An aspartate near the end of an early strand of the target offered a binder two things to hold: a charged side chain and an accessible stretch of backbone. The target was a UPF0033 domain-containing protein from Eubacteriales, possibly just one domain of it, and the binder was a nanobody. Every structure and outcome here is a computed prediction of binding, and none comes from an assay.

Target sequence: MDNLIDARGLACPEPVIMVQQAVKKSNDFQIIVDNNIAVQNITRFCNNKGFSITKKDENGEFILHITKK

Starting nanobody, numbered sequentially rather than by an antibody scheme: QVQLVESGGGSVQAGGSLRLSCAASGSTSSISIMGWFRQAPGKEREGVAALIRSIGSTYYADSVKGRFTVSLDNAKNTVYLQMNSLKPEDTALYYCAAAPRGRTTVTDPDSWNYWGQGTQVTVSA

Folding the sequences together gives this model.
Amino acid sequence: MDNLIDARGLACPEPVIMVQQAVKKSNDFQIIVDNNIAVQNITRFCNNKGFSITKKDENGEFILHITKK
Amino acid sequence: QVQLVESGGGSVQAGGSLRLSCAASGSTSSISIMGWFRQAPGKEREGVAALIRSIGSTYYADSVKGRFTVSLDNAKNTVYLQMNSLKPEDTALYYCAAAPRGRTTVTDPDSWNYWGQGTQVTVSA
Repeated sequence: MDNLIDARGLACPEPVIMVQQAVKKSNDFQIIVDNNIAVQNITRFCNNKGFSITKKDENGEFILHITKK
Repeated sequence: QVQLVESGGGSVQAGGSLRLSCAASGSTSSISIMGWFRQAPGKEREGVAALIRSIGSTYYADSVKGRFTVSLDNAKNTVYLQMNSLKPEDTALYYCAAAPRGRTTVTDPDSWNYWGQGTQVTVSA
């Protein structure tokens, strides 16, 4: 199934923690966040781990698509 | 509180179509994600489709992609599941589900807050 994690409205560091848990269970998923700090923290985590990440801005909400390797 | 009421289930022959409806009432402004799950006898509930209300993005189980379409009528607070090219393995009790903003993983039934009673779909060979 296509997987989406909804982390909108959650305070730092909760969205990046959800990503850290999700990569243990999935190679390909999306997370939606509503602030640039969450985007930056998730992007830094993915870059440090060598995960692929893309961002799509949807009316001030950000969909991040994360794939391992 | 939110109440969800499904309708549109029934029996159909393989290759046929059905359209499920789920009307939401109550504190519907709090609903941010709506979707459909199904459960066949002896199996776990599985996600079928999900829709993010604010942006219209949709997510589907691989087994239904290209055959099922989830959509939303915001004015009626009603989510639909158009099911085409039905197969016997689609036979299940179909549940509408809804969740507020945040903390939901669309593939995890336990992360969803509101559930309908279910509507039966039976597909004959």

That aspartate was D6. The nanobody's CDR3 loop lay along its strand, pairing backbone to backbone with target D6 and L4, while CDR2 covered L4 and I63 and CDR1 reached R8.

## Trial 1: R103E

The CDR3 replacement R103E was predicted to diminish binding. Glutamate kept arginine's backbone bond to target D6 and its contact with L10, but lost the salt bridge to E14. An acidic neighbor probably favors a positive charge here.

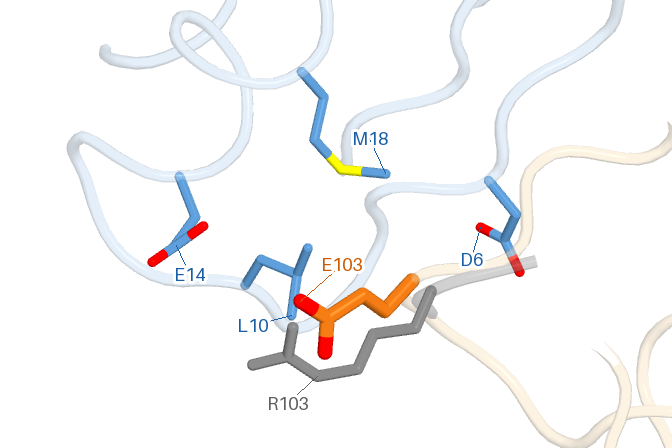
R103E near target D6, L10, E14 and M18, with the old side chain gray, the new one orange and target residues blue. Throughout, dashed lines are the polar contacts of just the one model drawn; the discussion ignores those that don't recur across predictions.

## Trial 2: V106F

With V106F in CDR3, the modelled interaction got weaker. The backbone bond to target L4 survived, but where valine had nestled against N3 and L4, phenylalanine met D2 and L4. The ring may have been too bulky to sit as snugly along the strand.

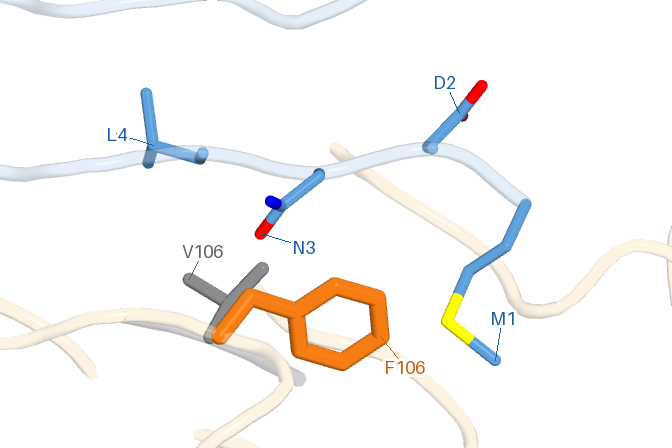
V106F beside target D2, N3 and L4.

## Trial 3: T104K

T104K, also in CDR3, was computed to be unfavorable. Lysine preserved the backbone bond to target D6 and added a salt bridge to it. However, binder V106 and T107 lost their hold on N3, which may have cost more than the charge pair returned.

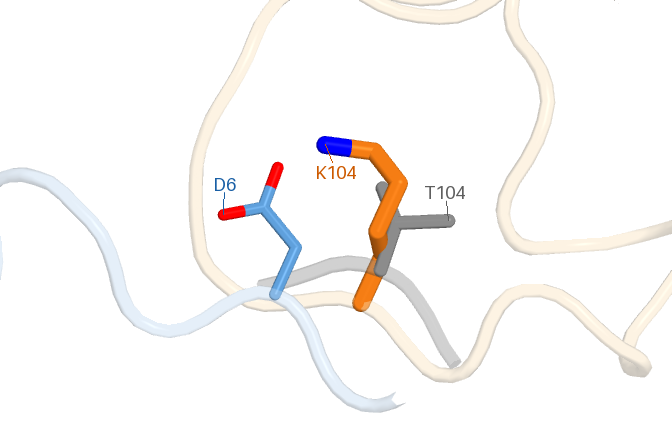
T104K with target D6.

## Trial 4: G102L

G102L was predicted to diminish binding sharply. This CDR3 glycine had hydrogen-bonded to target D6 through its backbone, and with leucine the nanobody could not be placed reliably. The loop may have had no room for a side chain there.

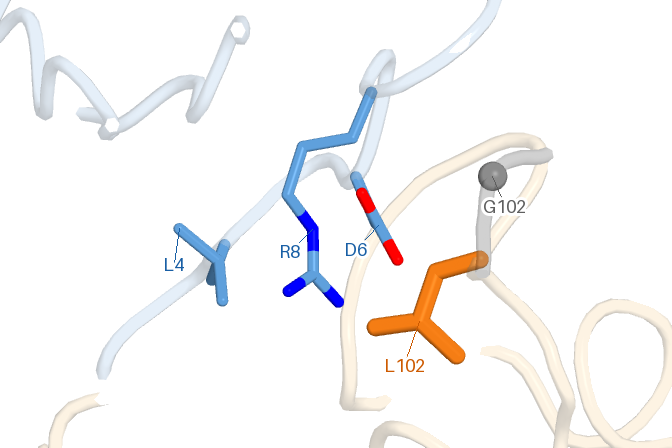
G102L laid onto the earlier design's pose, near target L4, D6 and R8.

## Trial 5: G102R

With G102R, the modelled interaction became much weaker. Arginine could in principle pair with target D6, but no trustworthy complex emerged. Its bulk was a plausible obstacle, as with leucine.

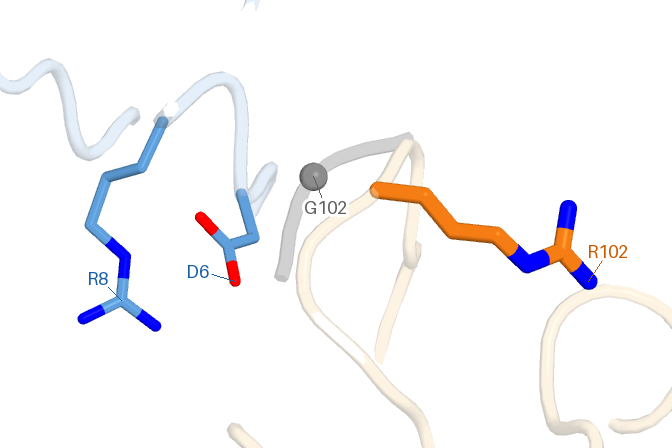
G102R near target D6 and R8.

## Trial 6: Y59V

The CDR2 replacement Y59V was computed to be unfavorable. Tyrosine had spanned target D2, L4 and Q30, hydrogen-bonding to Q30, whereas valine reached only L4. New contacts elsewhere apparently did not make up for the ring's broad coverage.

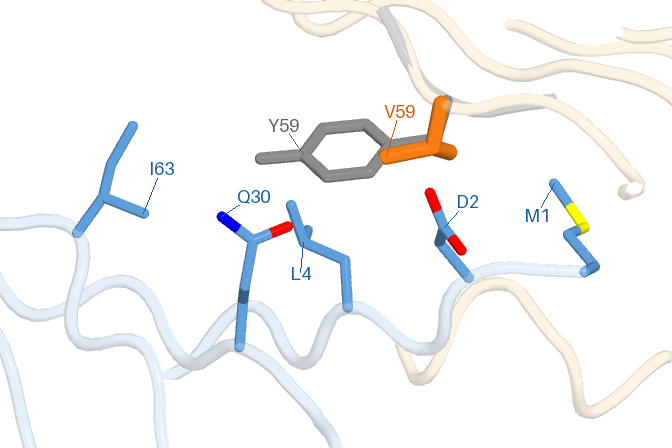
Y59V beside target D2, L4 and Q30.

## Trial 7: I52Y

I52Y, in CDR2, was predicted to diminish binding greatly. Isoleucine had rested against target L4, while the tyrosine variant had no dependable placement. A large ring with a polar tip probably fitted this hydrophobic spot poorly.

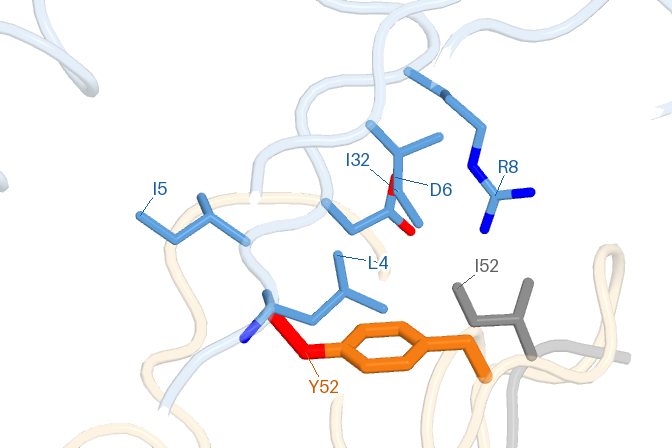
I52Y near target L4, D6, R8 and I32.

## Trial 8: R103K

R103K made the modelled interaction weaker. Lysine retained the contacts with target D6 and L10 but, like glutamate, formed no salt bridge with E14. Positive charge alone was evidently not enough, and arginine's longer reach and forked tip likely mattered.

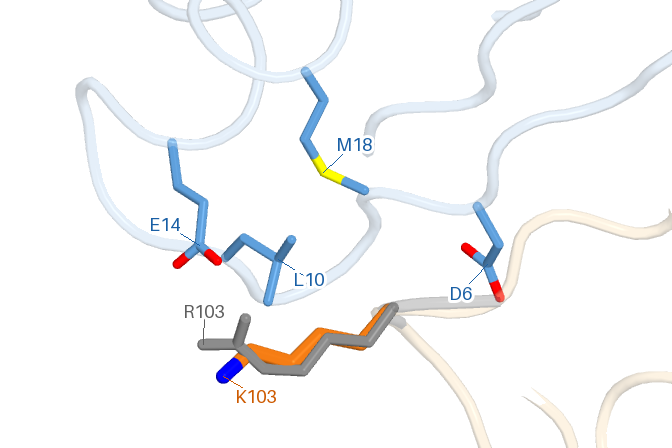
R103K with target D6, L10 and E14.

## Trial 9: T104N

T104N was computed to be strongly unfavorable. Threonine had paired its backbone with target D6, and the asparagine variant's position on the target was too uncertain to read. Threonine's branched side chain favors an extended backbone, so both asparagine and lysine may have supported the pairing less well.

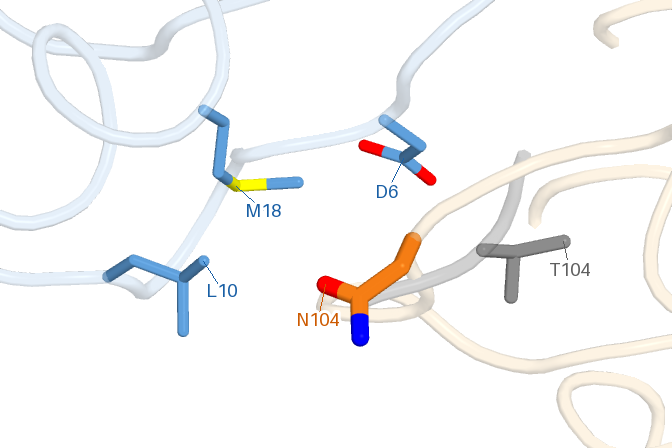
T104N near target D6, L10 and M18.

## Trial 10: I55F

I55F, in CDR2, was predicted to diminish binding. Phenylalanine kept isoleucine's contacts with target E58 and I63 and also reached E61. The contacts did not explain the decline, though an acidic side chain is a poor partner for the face of a nonpolar ring.

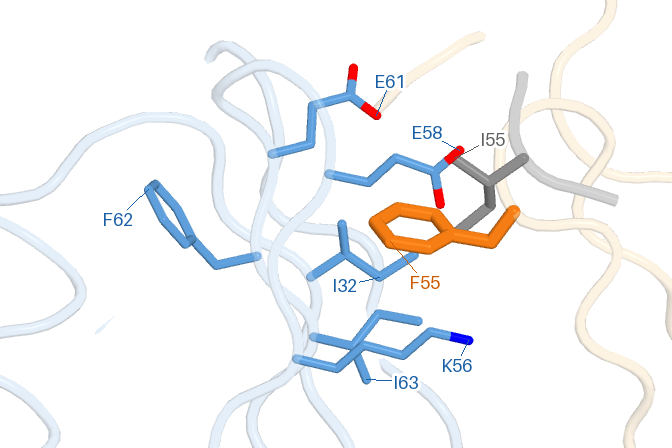
I55F beside target E58, E61 and I63.

## Trial 11: S32Y

With S32Y in CDR1, the modelled interaction weakened drastically. Serine had hydrogen-bonded to target R8, and tyrosine yielded no credible arrangement of the complex. Both carry a hydroxyl, but tyrosine's sits at the end of a ring that was probably too large here.

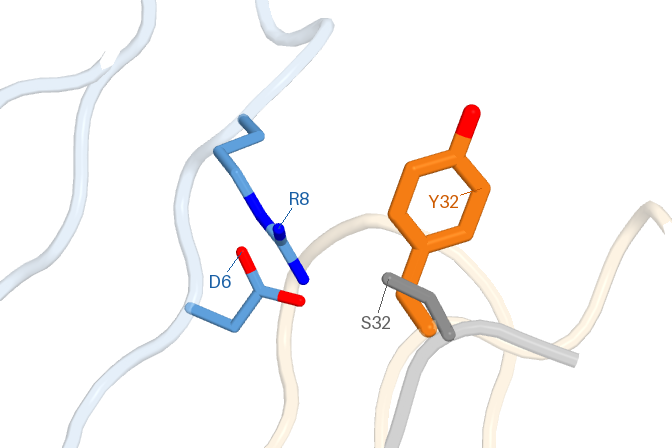
S32Y near target D6 and R8.

## Trial 12: G102D

G102D was computed to be highly unfavorable. Glycine's backbone bond to target D6 gave way to an unresolved binding geometry. Repulsion from D6 was possible, but the similar results with leucine and arginine pointed more toward space or backbone shape.

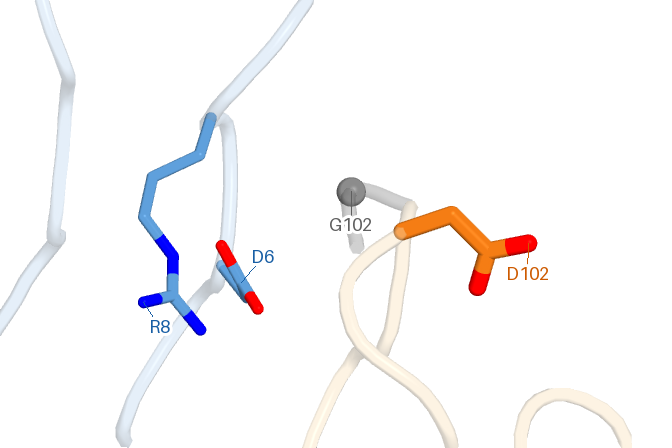
G102D near target D6 and R8.

## Trial 13: S57T

The CDR2 replacement S57T was predicted to boost binding. Serine had only grazed target I63, whereas threonine settled against L4, probably helped by its extra methyl group. Binder I52 and I55 gained contact with I32 and Y59 let go of Q30, but those shifts had also accompanied R103E, so they could not explain the gain alone. T57 was carried forward in the best design so far.

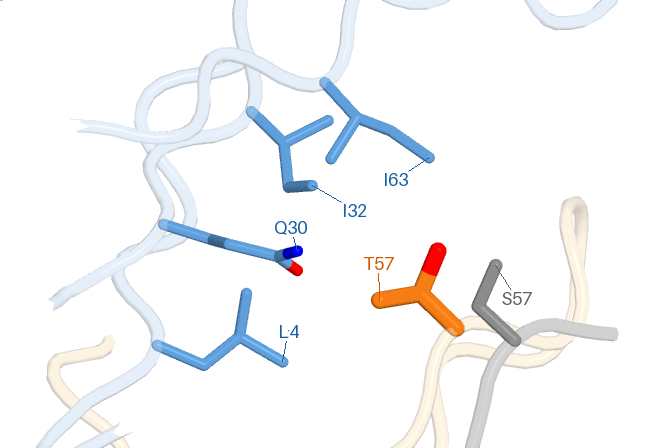
S57T among target L4, Q30, I32 and I63.

## Trial 14: G102S

G102S made the modelled interaction far weaker than in the best design so far. Serine hydrogen-bonded to the backbone of target R8, but the bond to D6 was gone. That even so small a residue fared badly suggested a need for glycine's flexibility or its lack of a side chain.

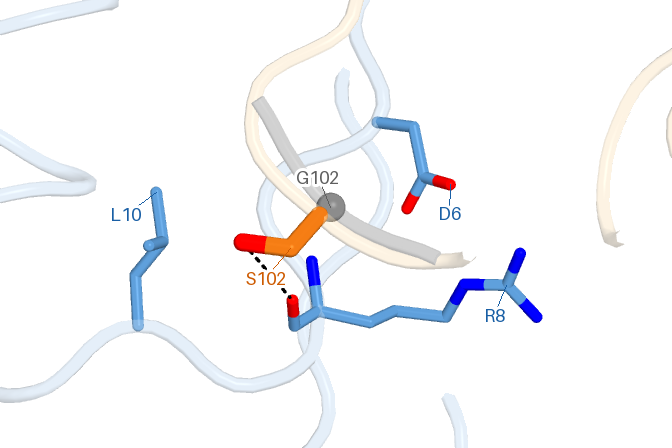
G102S with target D6, R8 and L10.

## Trial 15: G102K

G102K was predicted to diminish binding severely. Lysine lost the backbone bond to target D6 and merely brushed D6, R8 and L10, while binder R103 picked up M18. Once again, the loop appeared unable to accommodate a side chain at this position.

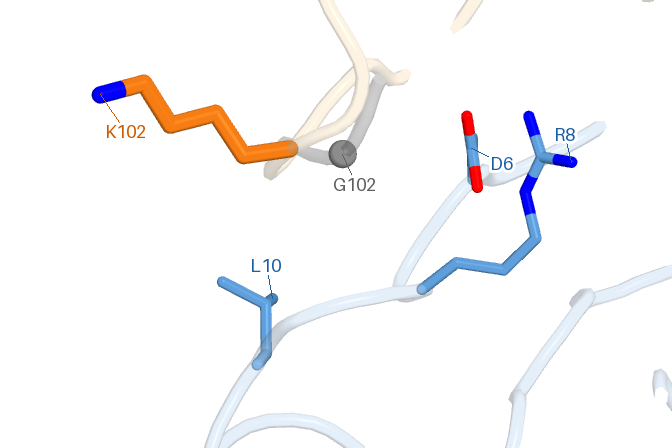
G102K near target D6, R8 and L10.

## Trial 16: T105V

T105V, in CDR3, was computed to be favorable. Threonine had only skimmed target N3, L4, I5 and M18, while valine made firm contact with I5. Exchanging a hydroxyl for a methyl preserved the branched shape and probably suited that hydrophobic neighbor better. V105 joined T57 in the best design so far.

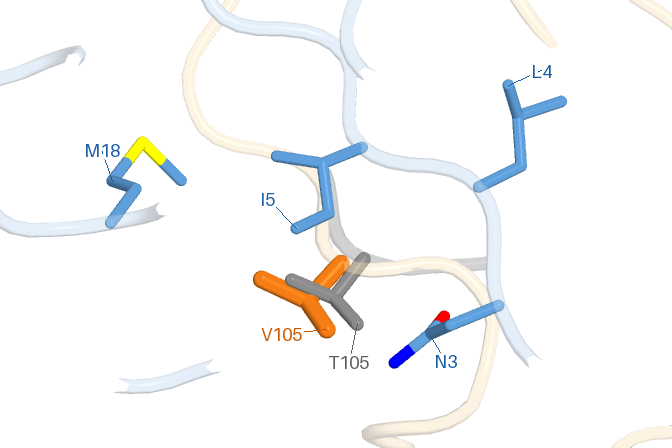
T105V beside target N3, L4, I5 and M18.

## Trial 17: V105L

With V105L, the modelled interaction got weaker. Leucine still touched target I5 and binder V106 gained a backbone hydrogen bond to N3, but binder Y59 lost contact with D2. The contacts gave no clear cause, although valine's compact, strand-friendly shape may have mattered alongside its hydrophobicity.

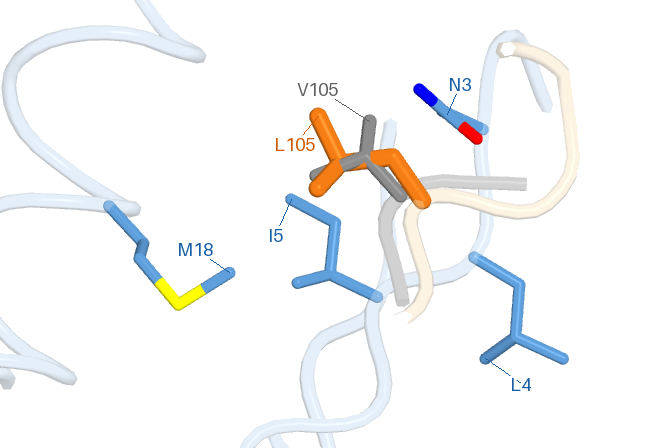
V105L beside target N3, L4, I5 and M18.

## Trial 18: I52P

I52P was predicted to boost binding substantially. Proline touched target L4 and I32, just as isoleucine had, but its surroundings changed. Binder S32 gained a hydrogen bond to D6, and the backbones of S32 and R53 bonded to R8. Meanwhile, binder S54 released R8, G102 released D6, and D62 no longer sat close to the like-charged target D2. Compact, rigid proline may have let CDR1 and CDR2 settle more closely around D6 and R8, where bulky tyrosine could not. P52 was kept.

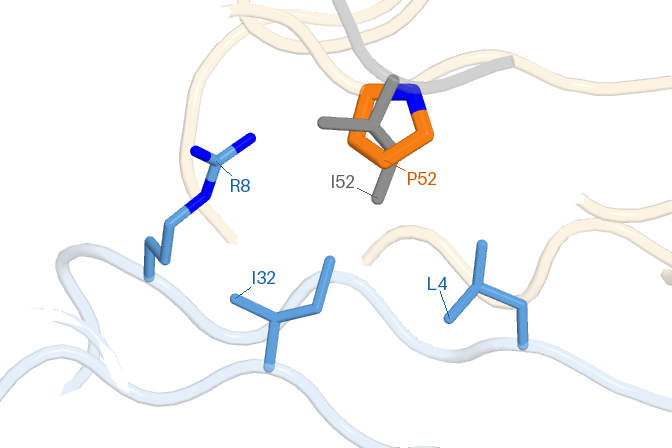
I52P with target L4, R8 and I32.

## What the target wants

The best design overall combined S57T, T105V and I52P. It had a confidently modelled interface and was predicted to bind far better than the starting nanobody.

Final sequence: QVQLVESGGGSVQAGGSLRLSCAASGSTSSISIMGWFRQAPGKEREGVAALPRSIGTTYYADSVKGRFTVSLDNAKNTVYLQMNSLKPEDTALYYCAAAPRGRTVVTDPDSWNYWGQGTQVTVSA

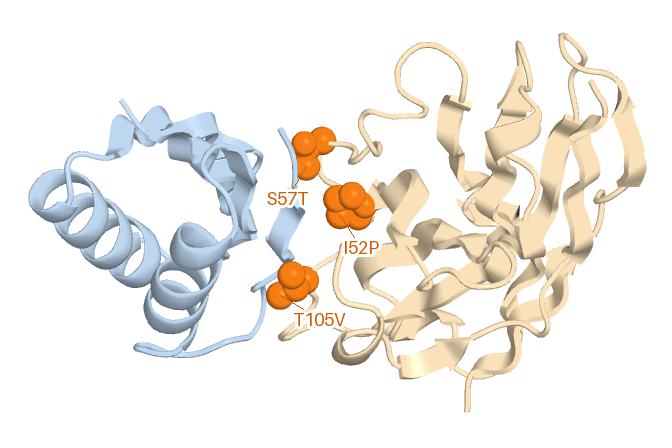
The final complex, with the target pale blue, the binder pale orange and side chains that differ from the start as orange spheres.

The predictions favored a CDR3 that paired with the target's backbone, with binder V106 against L4, T104 against D6 and, in the final model, G102 against R8. Glycine was preferred at 102 and compact, branched residues at 104 to 106, including a nonpolar one at 105 beside target I5. Arginine at 103 supplied the salt bridge to E14. Binder R101, never varied, paired with target D34 and E61.

On the hydrophobic patch of target L4, I32 and I63, the predictions favored modest side chains in CDR2: proline at 52, isoleucine at 55 and threonine at 57. Tyrosine at 59 covered the neighboring stretch from D2 to L4, and a small serine at CDR1 position 32 hydrogen-bonded to D6 and R8.

The computed results argued against any side chain at binder position 102, aromatic rings at 32, 52, 55 or 106, shrinking Y59, and giving up R103 even for lysine. Small adjustments of shape around an intact backbone pairing fared better than added bulk or charge.